A site made of an exposed β-strand edge and its neighbouring loops and helix poses a mixed chemical problem. Backbone groups need hydrogen-bond partners, nonpolar side chains need cover, and charged groups need water or an opposite charge. Here the site belonged to an HMA domain-containing protein from Actinomycetota, and the binder was an 86-residue miniprotein. All structures and binding outcomes were predicted from modelled interfaces, not measured.

Target sequence: MSISVEVQVIGMTCGHCVSAVTEEVSGVAGVTGVDVDLAAGRVTITSESGFDLDEVEAAIAEAGYSLA

Starting binder: SSVIALIAEALREEFARRELELEAEELRIEFRRPGGGGTIRVEATGKGILEMLEEFARELERDPEASEEARRDLRDLVERFRRLAQ

This is the structural model for those sequences.
């Protein structure tokens, strides 16, 4: 099973945002892929088995941003 | 698991604005994030979607805080998906 979740992230205004968000969110259990669309403020998280959105929210906060 | 939790939160808080698209092995749902106001889109494809939805339906039937509308909507979704998955 393949799962894709798109969320909006507030505060991503710099070029380093992509790598910071990717690194933190990729560390969440169950996450197999992360795509950051900086211009749209959108993060797409992929998984085969699911993941906990609260952990993703915490990962985004750790990167310095906020889940919308 | 966490996809089930996302759907449960959407059903409890954003019933009027659910957008659902169903195909035999594909589910797309869009809802507003609880508390945050942002939109969440979930797409699931492949085997195991029906099993996931059936598990969630069983959890909602046991949840005393779930609305009857949420229970009916999910039962209907599971039945529609079951027909497509055959």
């Amino acid at each position: 099973m393949s799962i894709s979740v798109e969320v909006q992230v507030i505060g991503m205004t710099c070029g380093h945002c992509v790598s910071a968000v990717t690194e933190e969110v990729s560390g969440v259990a169950g996450v197999t892929g992360v795509d950051v669309d900086l211009a749209a403020g959108r993060v797409t998280i992929t998984s085969e088995s699911g993941f906990d959105l609260d952990e993703v929210e915490a990962a985004i906060a750790e990167a310095g941003y906020s889940l919308a | 698991s966490s996809v089930i939790a996302l759907i449960a939160e959407a059903l409890r808080e954003e019933f009027a604005r659910r957008e659902l698209e169903l195909e035999a092995e594909e589910l797309r749902i869009e809802f507003r994030r609880p508390g945050g106001g942002g939109t969440i889109r979930v797409e699931a494809t492949g085997k195991g979607i029906l099993e996931m939805l059936e598990e969630f339906a069983r959890e909602l039937e046991r949840d005393p805080e779930a609305s009857e509308e949420a229970r009916r909507d999910l039962r209907d979704l599971v039945e529609r998906f079951r027909r497509l998955a055959q």

In the starting model, the binder's second strand paired with target Ser2, Ser4 and Glu6. Each round applied one or two swaps to the current lead, which was initially this design.

## Round 1: L6A and L22I

L6A shortened binder Leu6, which rested against target Leu53 from the first helix, while L22I changed a loop residue with no lasting target contact. The pair was predicted to weaken binding greatly and was dropped. The variant could not be placed reliably on the target. Loss of the leucine-to-leucine contact was a plausible cause, although the swaps were not separated.

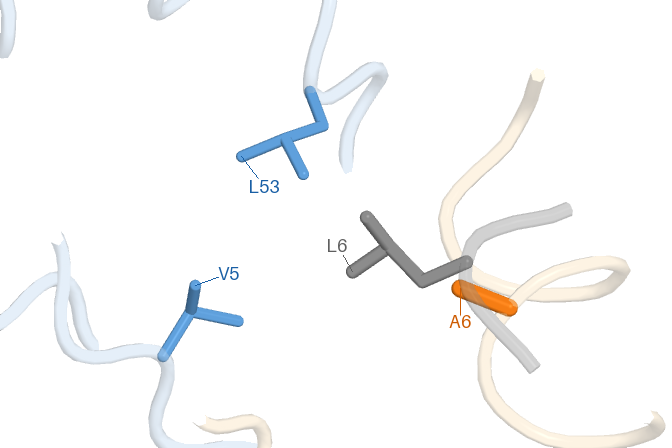
L6A is shown near target Val5 and Leu53, with the old side chain gray, the new one orange and target residues blue. The close-ups each come from a single predicted structure, whose polar contacts are dashed; the text follows the consensus of the predictions, so the two can differ.

## Round 2: S2A and R41A

Alanine replaced binder Ser2, which grazed target Phe51 and Asp52, and binder Arg41, a second-strand residue that met target Glu6 through backbone hydrogen bonding, packing and a salt bridge. Predicted binding weakened sharply, and neither swap was kept. The binding arrangement became uncertain. Alanine can pair through its backbone but cannot form a salt bridge, which may have contributed.

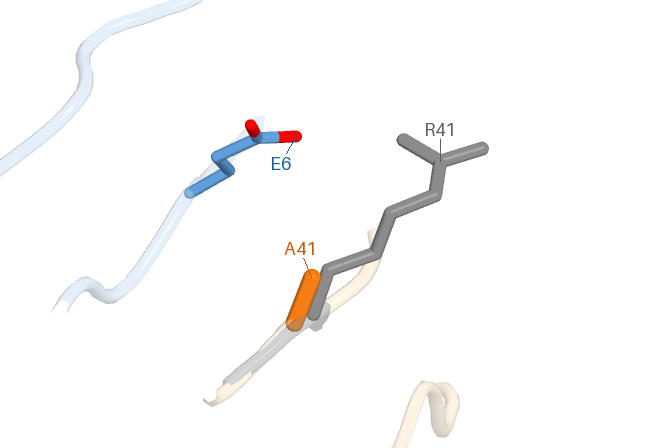
R41A is shown with target Glu6.

## Round 3: I49L and M52E

In the binder's second helix, I49L altered a residue without a regular target partner, and M52E put a carboxylate where methionine had lain against target Met1. Together they were predicted to weaken binding, so the current lead stayed. No dependable complex emerged, but a charged group would probably be a poor neighbour for the target's nonpolar methionine side chain.

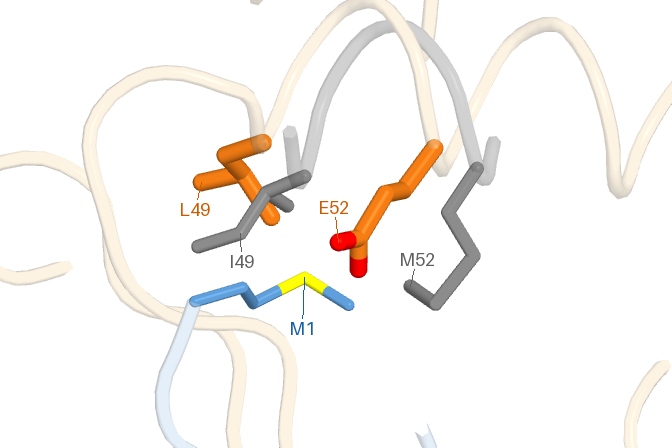
M52E and I49L are shown with target Met1, with the variant laid onto the earlier design's pose.

## Round 4: L6S

L6S alone replaced the binder leucine touching target Leu53 with a small polar residue. This swap was predicted to weaken binding severely and was discarded. Although the new contacts could not be established, the loss was attributable to position 6. Serine probably lacked both the reach and the nonpolar surface to cover the target leucine.

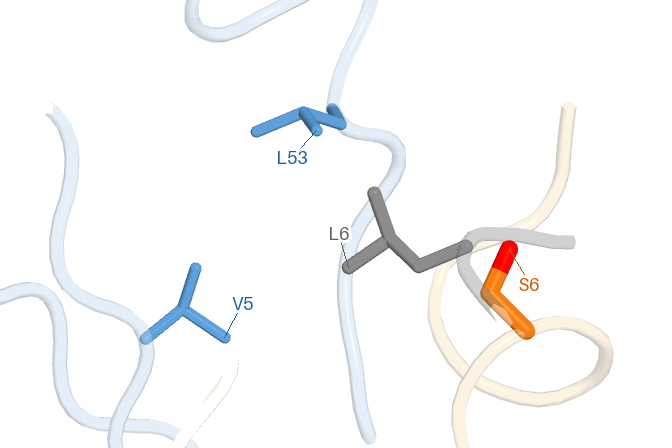
L6S is shown with target Val5 and Leu53.

## Round 5: G48L

G48L added a side chain to a binder loop glycine that had no consistent target contact. Predicted binding was essentially unchanged, and the swap was not adopted.

The leucine lay against target Met1, Ser2 and Ile3, while binder Val3 and Ile40 gained packing with target Gly50 and Val7, respectively. Binder Arg33 formed a salt bridge with target Asp54 but lost its contacts with target Leu67 and Ala68. These gains and losses may have cancelled out.

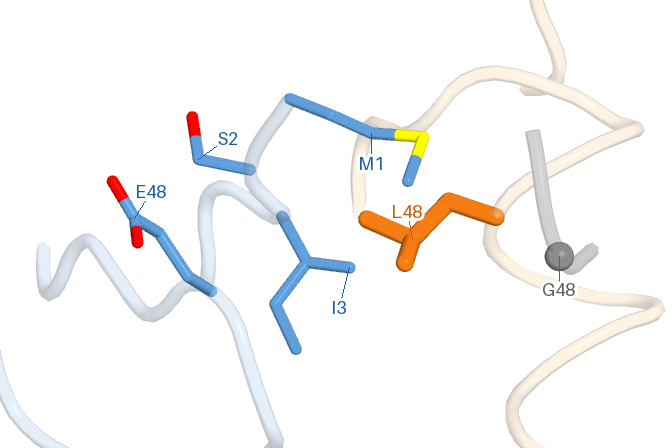
G48L is shown with target Met1, Ser2, Ile3 and Glu48.

## Round 6: L6M and T45Q

L6M offered target Leu53 a more flexible partner, and T45Q changed a binder strand residue whose backbone paired with target Ser2. The combination was predicted to weaken binding and was set aside. Its position on the target was unresolved. Methionine may have fitted less snugly than leucine, or the strand may have missed threonine's preference for an extended backbone.

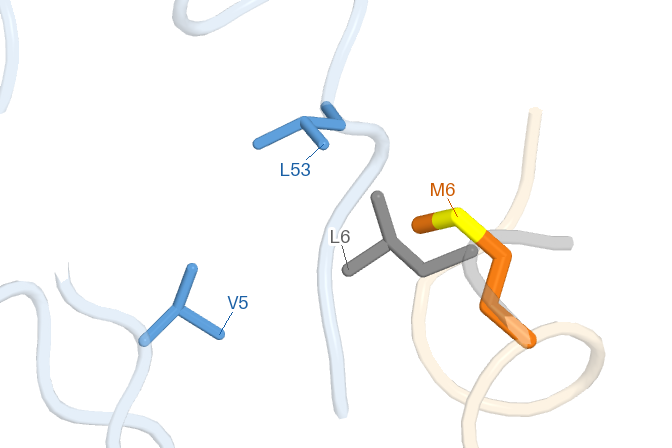
L6M is shown with target Val5 and Leu53.

## Round 7: L6A and D76N

L6A again trimmed the side chain touching target Leu53, now alongside D76N, which neutralized a third-helix residue with no stable target contact. Much weaker binding was predicted, leaving the current lead in place. There was no trustworthy arrangement to inspect, but the resemblance to rounds 1 and 4 pointed toward the loss of binder Leu6.

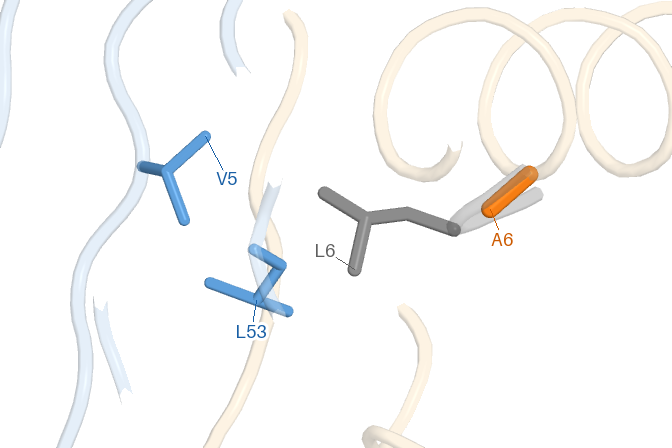
L6A is shown beside target Val5 and Leu53.

## Round 8: V3I and I40V

V3I enlarged a first-helix residue that only brushed target Phe51. I40V shortened a second-strand residue in marginal contact with target Val5, Glu6, Val7 and Leu53. The pair was predicted to strengthen binding greatly and became the current lead.

Binder Ile3 nestled against target Val5, Gly50 and Phe51 and formed a backbone hydrogen bond with Phe51. Binder Val40 settled against target Val7, although binder Arg41 stopped packing against target Glu6. Adding a carbon at one position and removing one at the other may have let the nonpolar surfaces fit more closely, but neither swap could be credited alone.

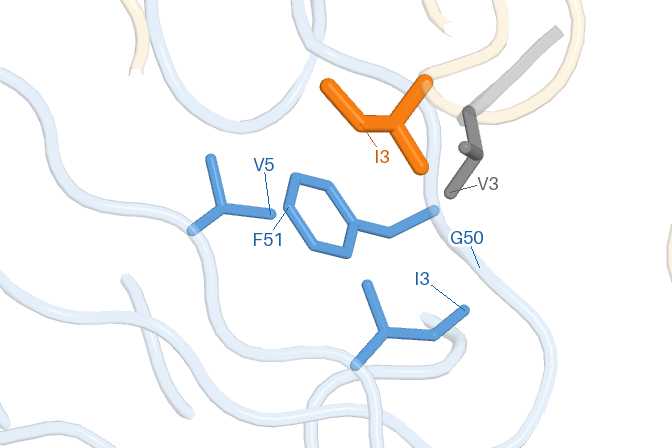
V3I is shown with target Ile3, Val5, Gly50 and Phe51.

## Round 9: M52V

M52V placed a short, branched side chain where binder Met52 had reached target Met1. The swap weakened predicted binding substantially and was rejected. No reliable placement was obtained. Valine may have been too short, and it is also less suited to a helix. Together with round 3, this suggested a need for both length and nonpolar character.

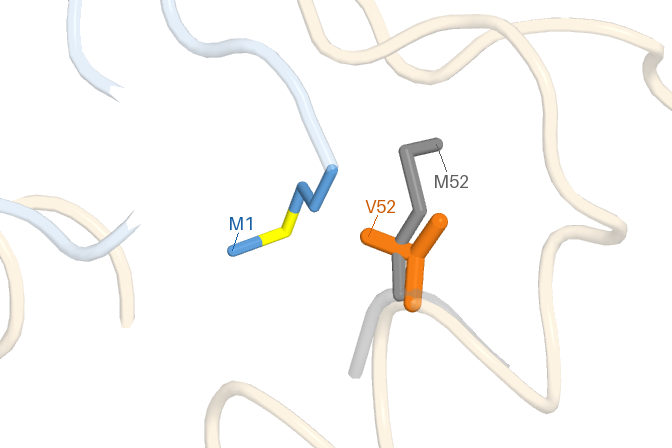
M52V is shown with target Met1.

## Round 10: L6E and E59Q

L6E introduced a charge at the binder's contact with target Leu53, while E59Q neutralized a second-helix residue that then had no persistent target partner. A large weakening of binding was predicted, and both were abandoned. The complex was too uncertain to assign contacts, though the cost of burying a carboxylate against leucine offered a likely explanation.

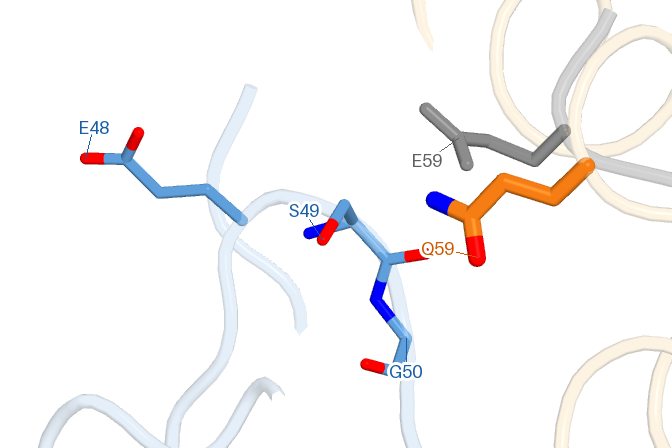
E59Q is shown with target Glu48, Ser49 and Gly50, with the variant laid onto the earlier design's pose.

## Round 11: L22P and F81Y

L22P put proline into a binder loop, and F81Y added a hydroxyl in the third helix. Neither original residue regularly touched the target. The swaps were predicted to strengthen binding, and both entered the current lead.

The new residues also made no lasting target contact, but binder Gly38 gained a backbone hydrogen bond with target Ala68. An indirect effect on the binder's shape was possible, with each swap's share unknown.

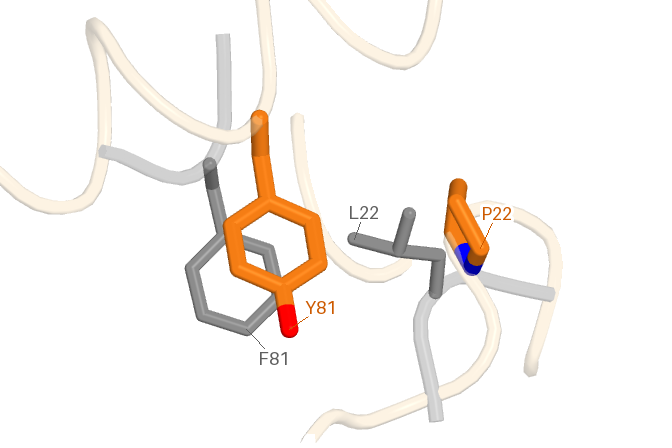
L22P and F81Y are shown, with no target residue close enough to be drawn.

## Round 12: L6F and E55A

L6F put an aromatic ring at the contact with target Leu53, and E55A cut back a second-helix side chain that leaned on target Met1. Binding was predicted to weaken markedly, so neither was retained. The model did not settle on a clear arrangement. The ring may have crowded the interface, alanine may have left the target methionine less covered, or both.

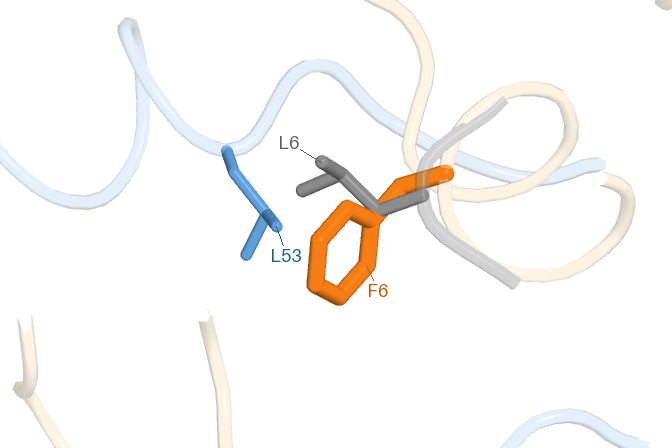
L6F is shown with target Leu53.

## Round 13: V42I and E43Y

On the binder's pairing strand, V42I enlarged the residue touching target Val5, and E43Y replaced one whose backbone bonded to target Ser4. These swaps were predicted to weaken binding greatly and were not carried forward.

Both contacts nevertheless survived, and binder Tyr43 added packing against target Glu6. The contacts therefore did not explain the loss, and an added contact was no guarantee of stronger predicted binding.

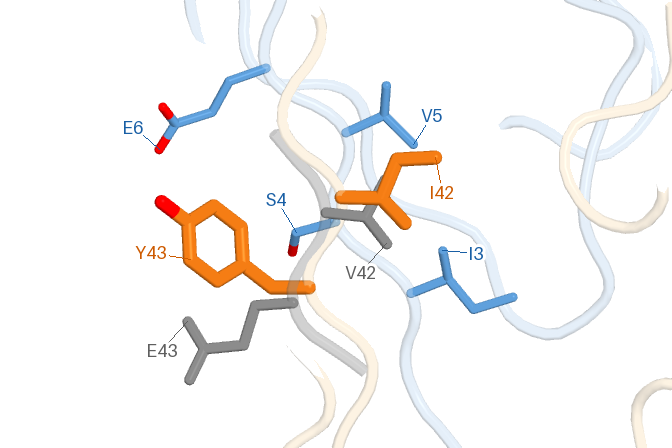
E43Y and V42I are shown with target Ile3, Ser4, Val5 and Glu6.

## Round 14: L20P

L20P changed a binder loop leucine that had no sustained contact with the target. On its own, it was predicted to strengthen binding, and it joined the current lead. The proline gained no target partner, so the contacts offered no explanation. Its ring restricts backbone motion and may have steadied the loop in a favourable shape.

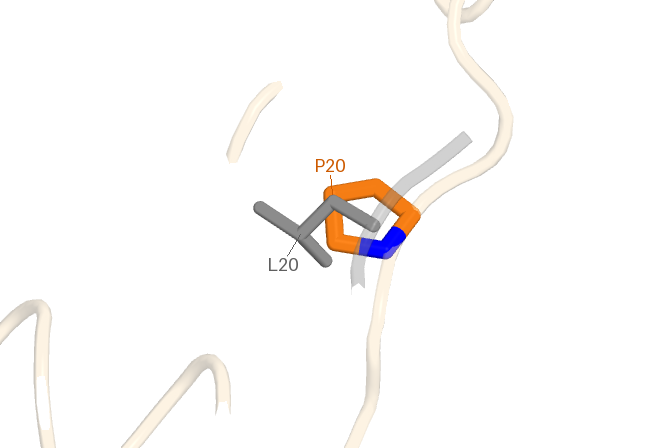
L20P is shown, with no target residue near enough to be drawn.

## Round 15: I3H

I3H put a polar ring in place of binder Ile3, which lay against target Val5, Gly50 and Phe51. Predicted binding became far weaker, and isoleucine was retained.

Histidine still touched target Phe51 and hydrogen-bonded to its backbone, but no longer packed against Val5 or Gly50. Binder Ser1 lost hydrogen bonds to target Asp52 and Leu53, and binder Ile4 lost contact with target Gly50. New contacts from binder Ala44 and Lys47 to target Met1 apparently could not make up for a poorly seated first helix.

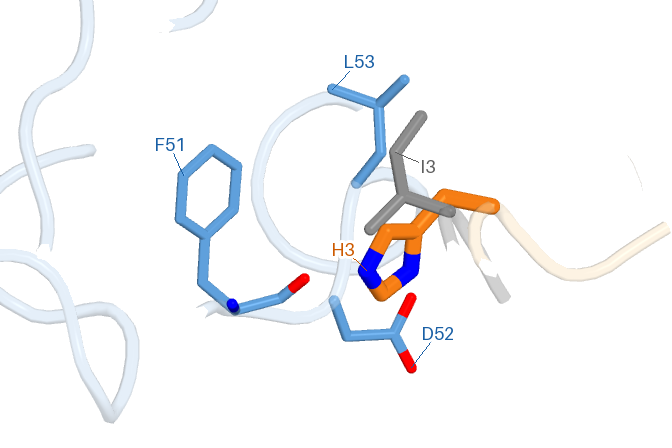
I3H is shown with target Phe51, Asp52 and Leu53, with the old binder laid onto the new pose.

## Round 16: E43R and A44I

E43R reversed the charge of the binder strand residue paired with target Ser4, while A44I enlarged a neighbour that skimmed target Met1, Ser2 and Ile3. The two were predicted to weaken binding, and the current lead stood.

Binder Arg43 kept the backbone bond, and binder Ile44 packed against target Met1 and Ile3. Binder Lys47 also reached target Met1, but binder Glu59 lost contact with target Ser49. Extra bulk may have displaced the second helix, although an effect of the charge reversal could not be excluded.

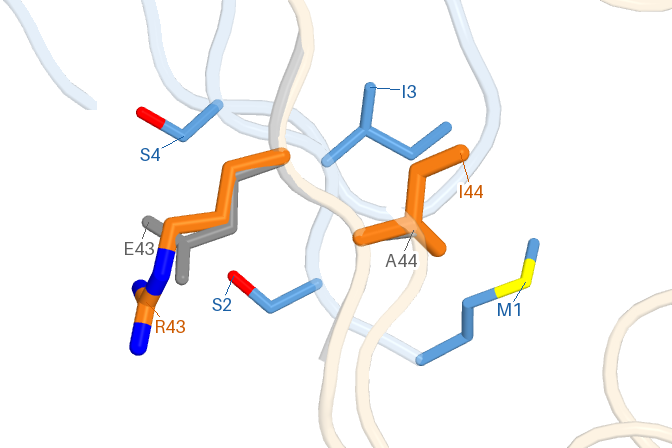
E43R and A44I are shown with target Met1, Ser2, Ile3 and Ser4.

## Round 17: G37L and R41Y

In the binder's second strand, G37L replaced a glycine in faint contact with target Ala68, and R41Y replaced the arginine whose backbone paired with target Glu6. This variant was predicted to weaken binding sharply and was discarded.

Binder Leu37 formed a backbone bond with target Ala68, and binder Tyr41 preserved the pairing. However, binder Val40 shifted from target Val7 to Val5, binder Val42 lost target Val5, and binder Arg33 lost its hydrogen bond to target Leu67. Binder Glu65 also approached the like-charged target Asp52. Disturbed packing and repulsion probably outweighed the new bond.

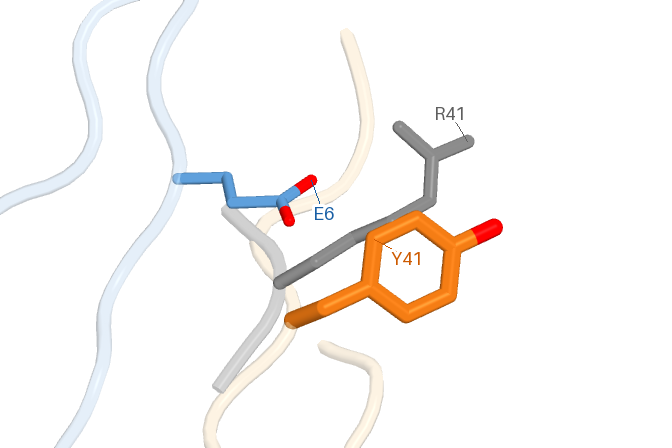
R41Y is shown with target Glu6.

## The resulting design

The best design came from round 14 and carried V3I, L20P, L22P, I40V and F81Y. It was predicted to bind far more strongly than the start, with a confidently modelled interface.

Final binder: SSIIALIAEALREEFARREPEPEAEELRIEFRRPGGGGTVRVEATGKGILEMLEEFARELERDPEASEEARRDLRDLVERYRRLAQ

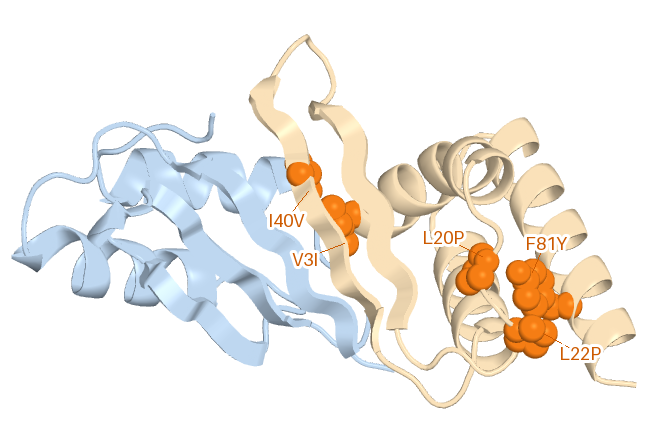
The final complex is shown with the target pale blue, the binder pale orange and the side chains that differ from the start as orange spheres.

The predictions favoured a paired strand flanked by closely fitted nonpolar side chains. The backbones of binder Arg41, Glu43 and Thr45 bonded to target Glu6, Ser4 and Ser2, while compact valines at binder positions 40 and 42 covered target Val7 and Val5. At the edges, binder Ser1 hydrogen-bonded to target residues 52 to 54, binder Gly38 bonded to target Ala68, and binder Arg33 supplied a positive partner for target Glu57.

The clearest side-chain preferences lay in the binder's helices: isoleucine at position 3 against target Val5, Gly50 and Phe51, leucine at 6 against target Leu53, and methionine at 52 against target Met1. Away from the interface, proline was favoured at binder position 20, as was Pro22 together with Tyr81. The predictions argued against histidine at 3, small or polar residues at 6, and short or charged residues at 52. They also disfavoured the bulkier pairs tried along the binder's pairing strand, even when those added contacts.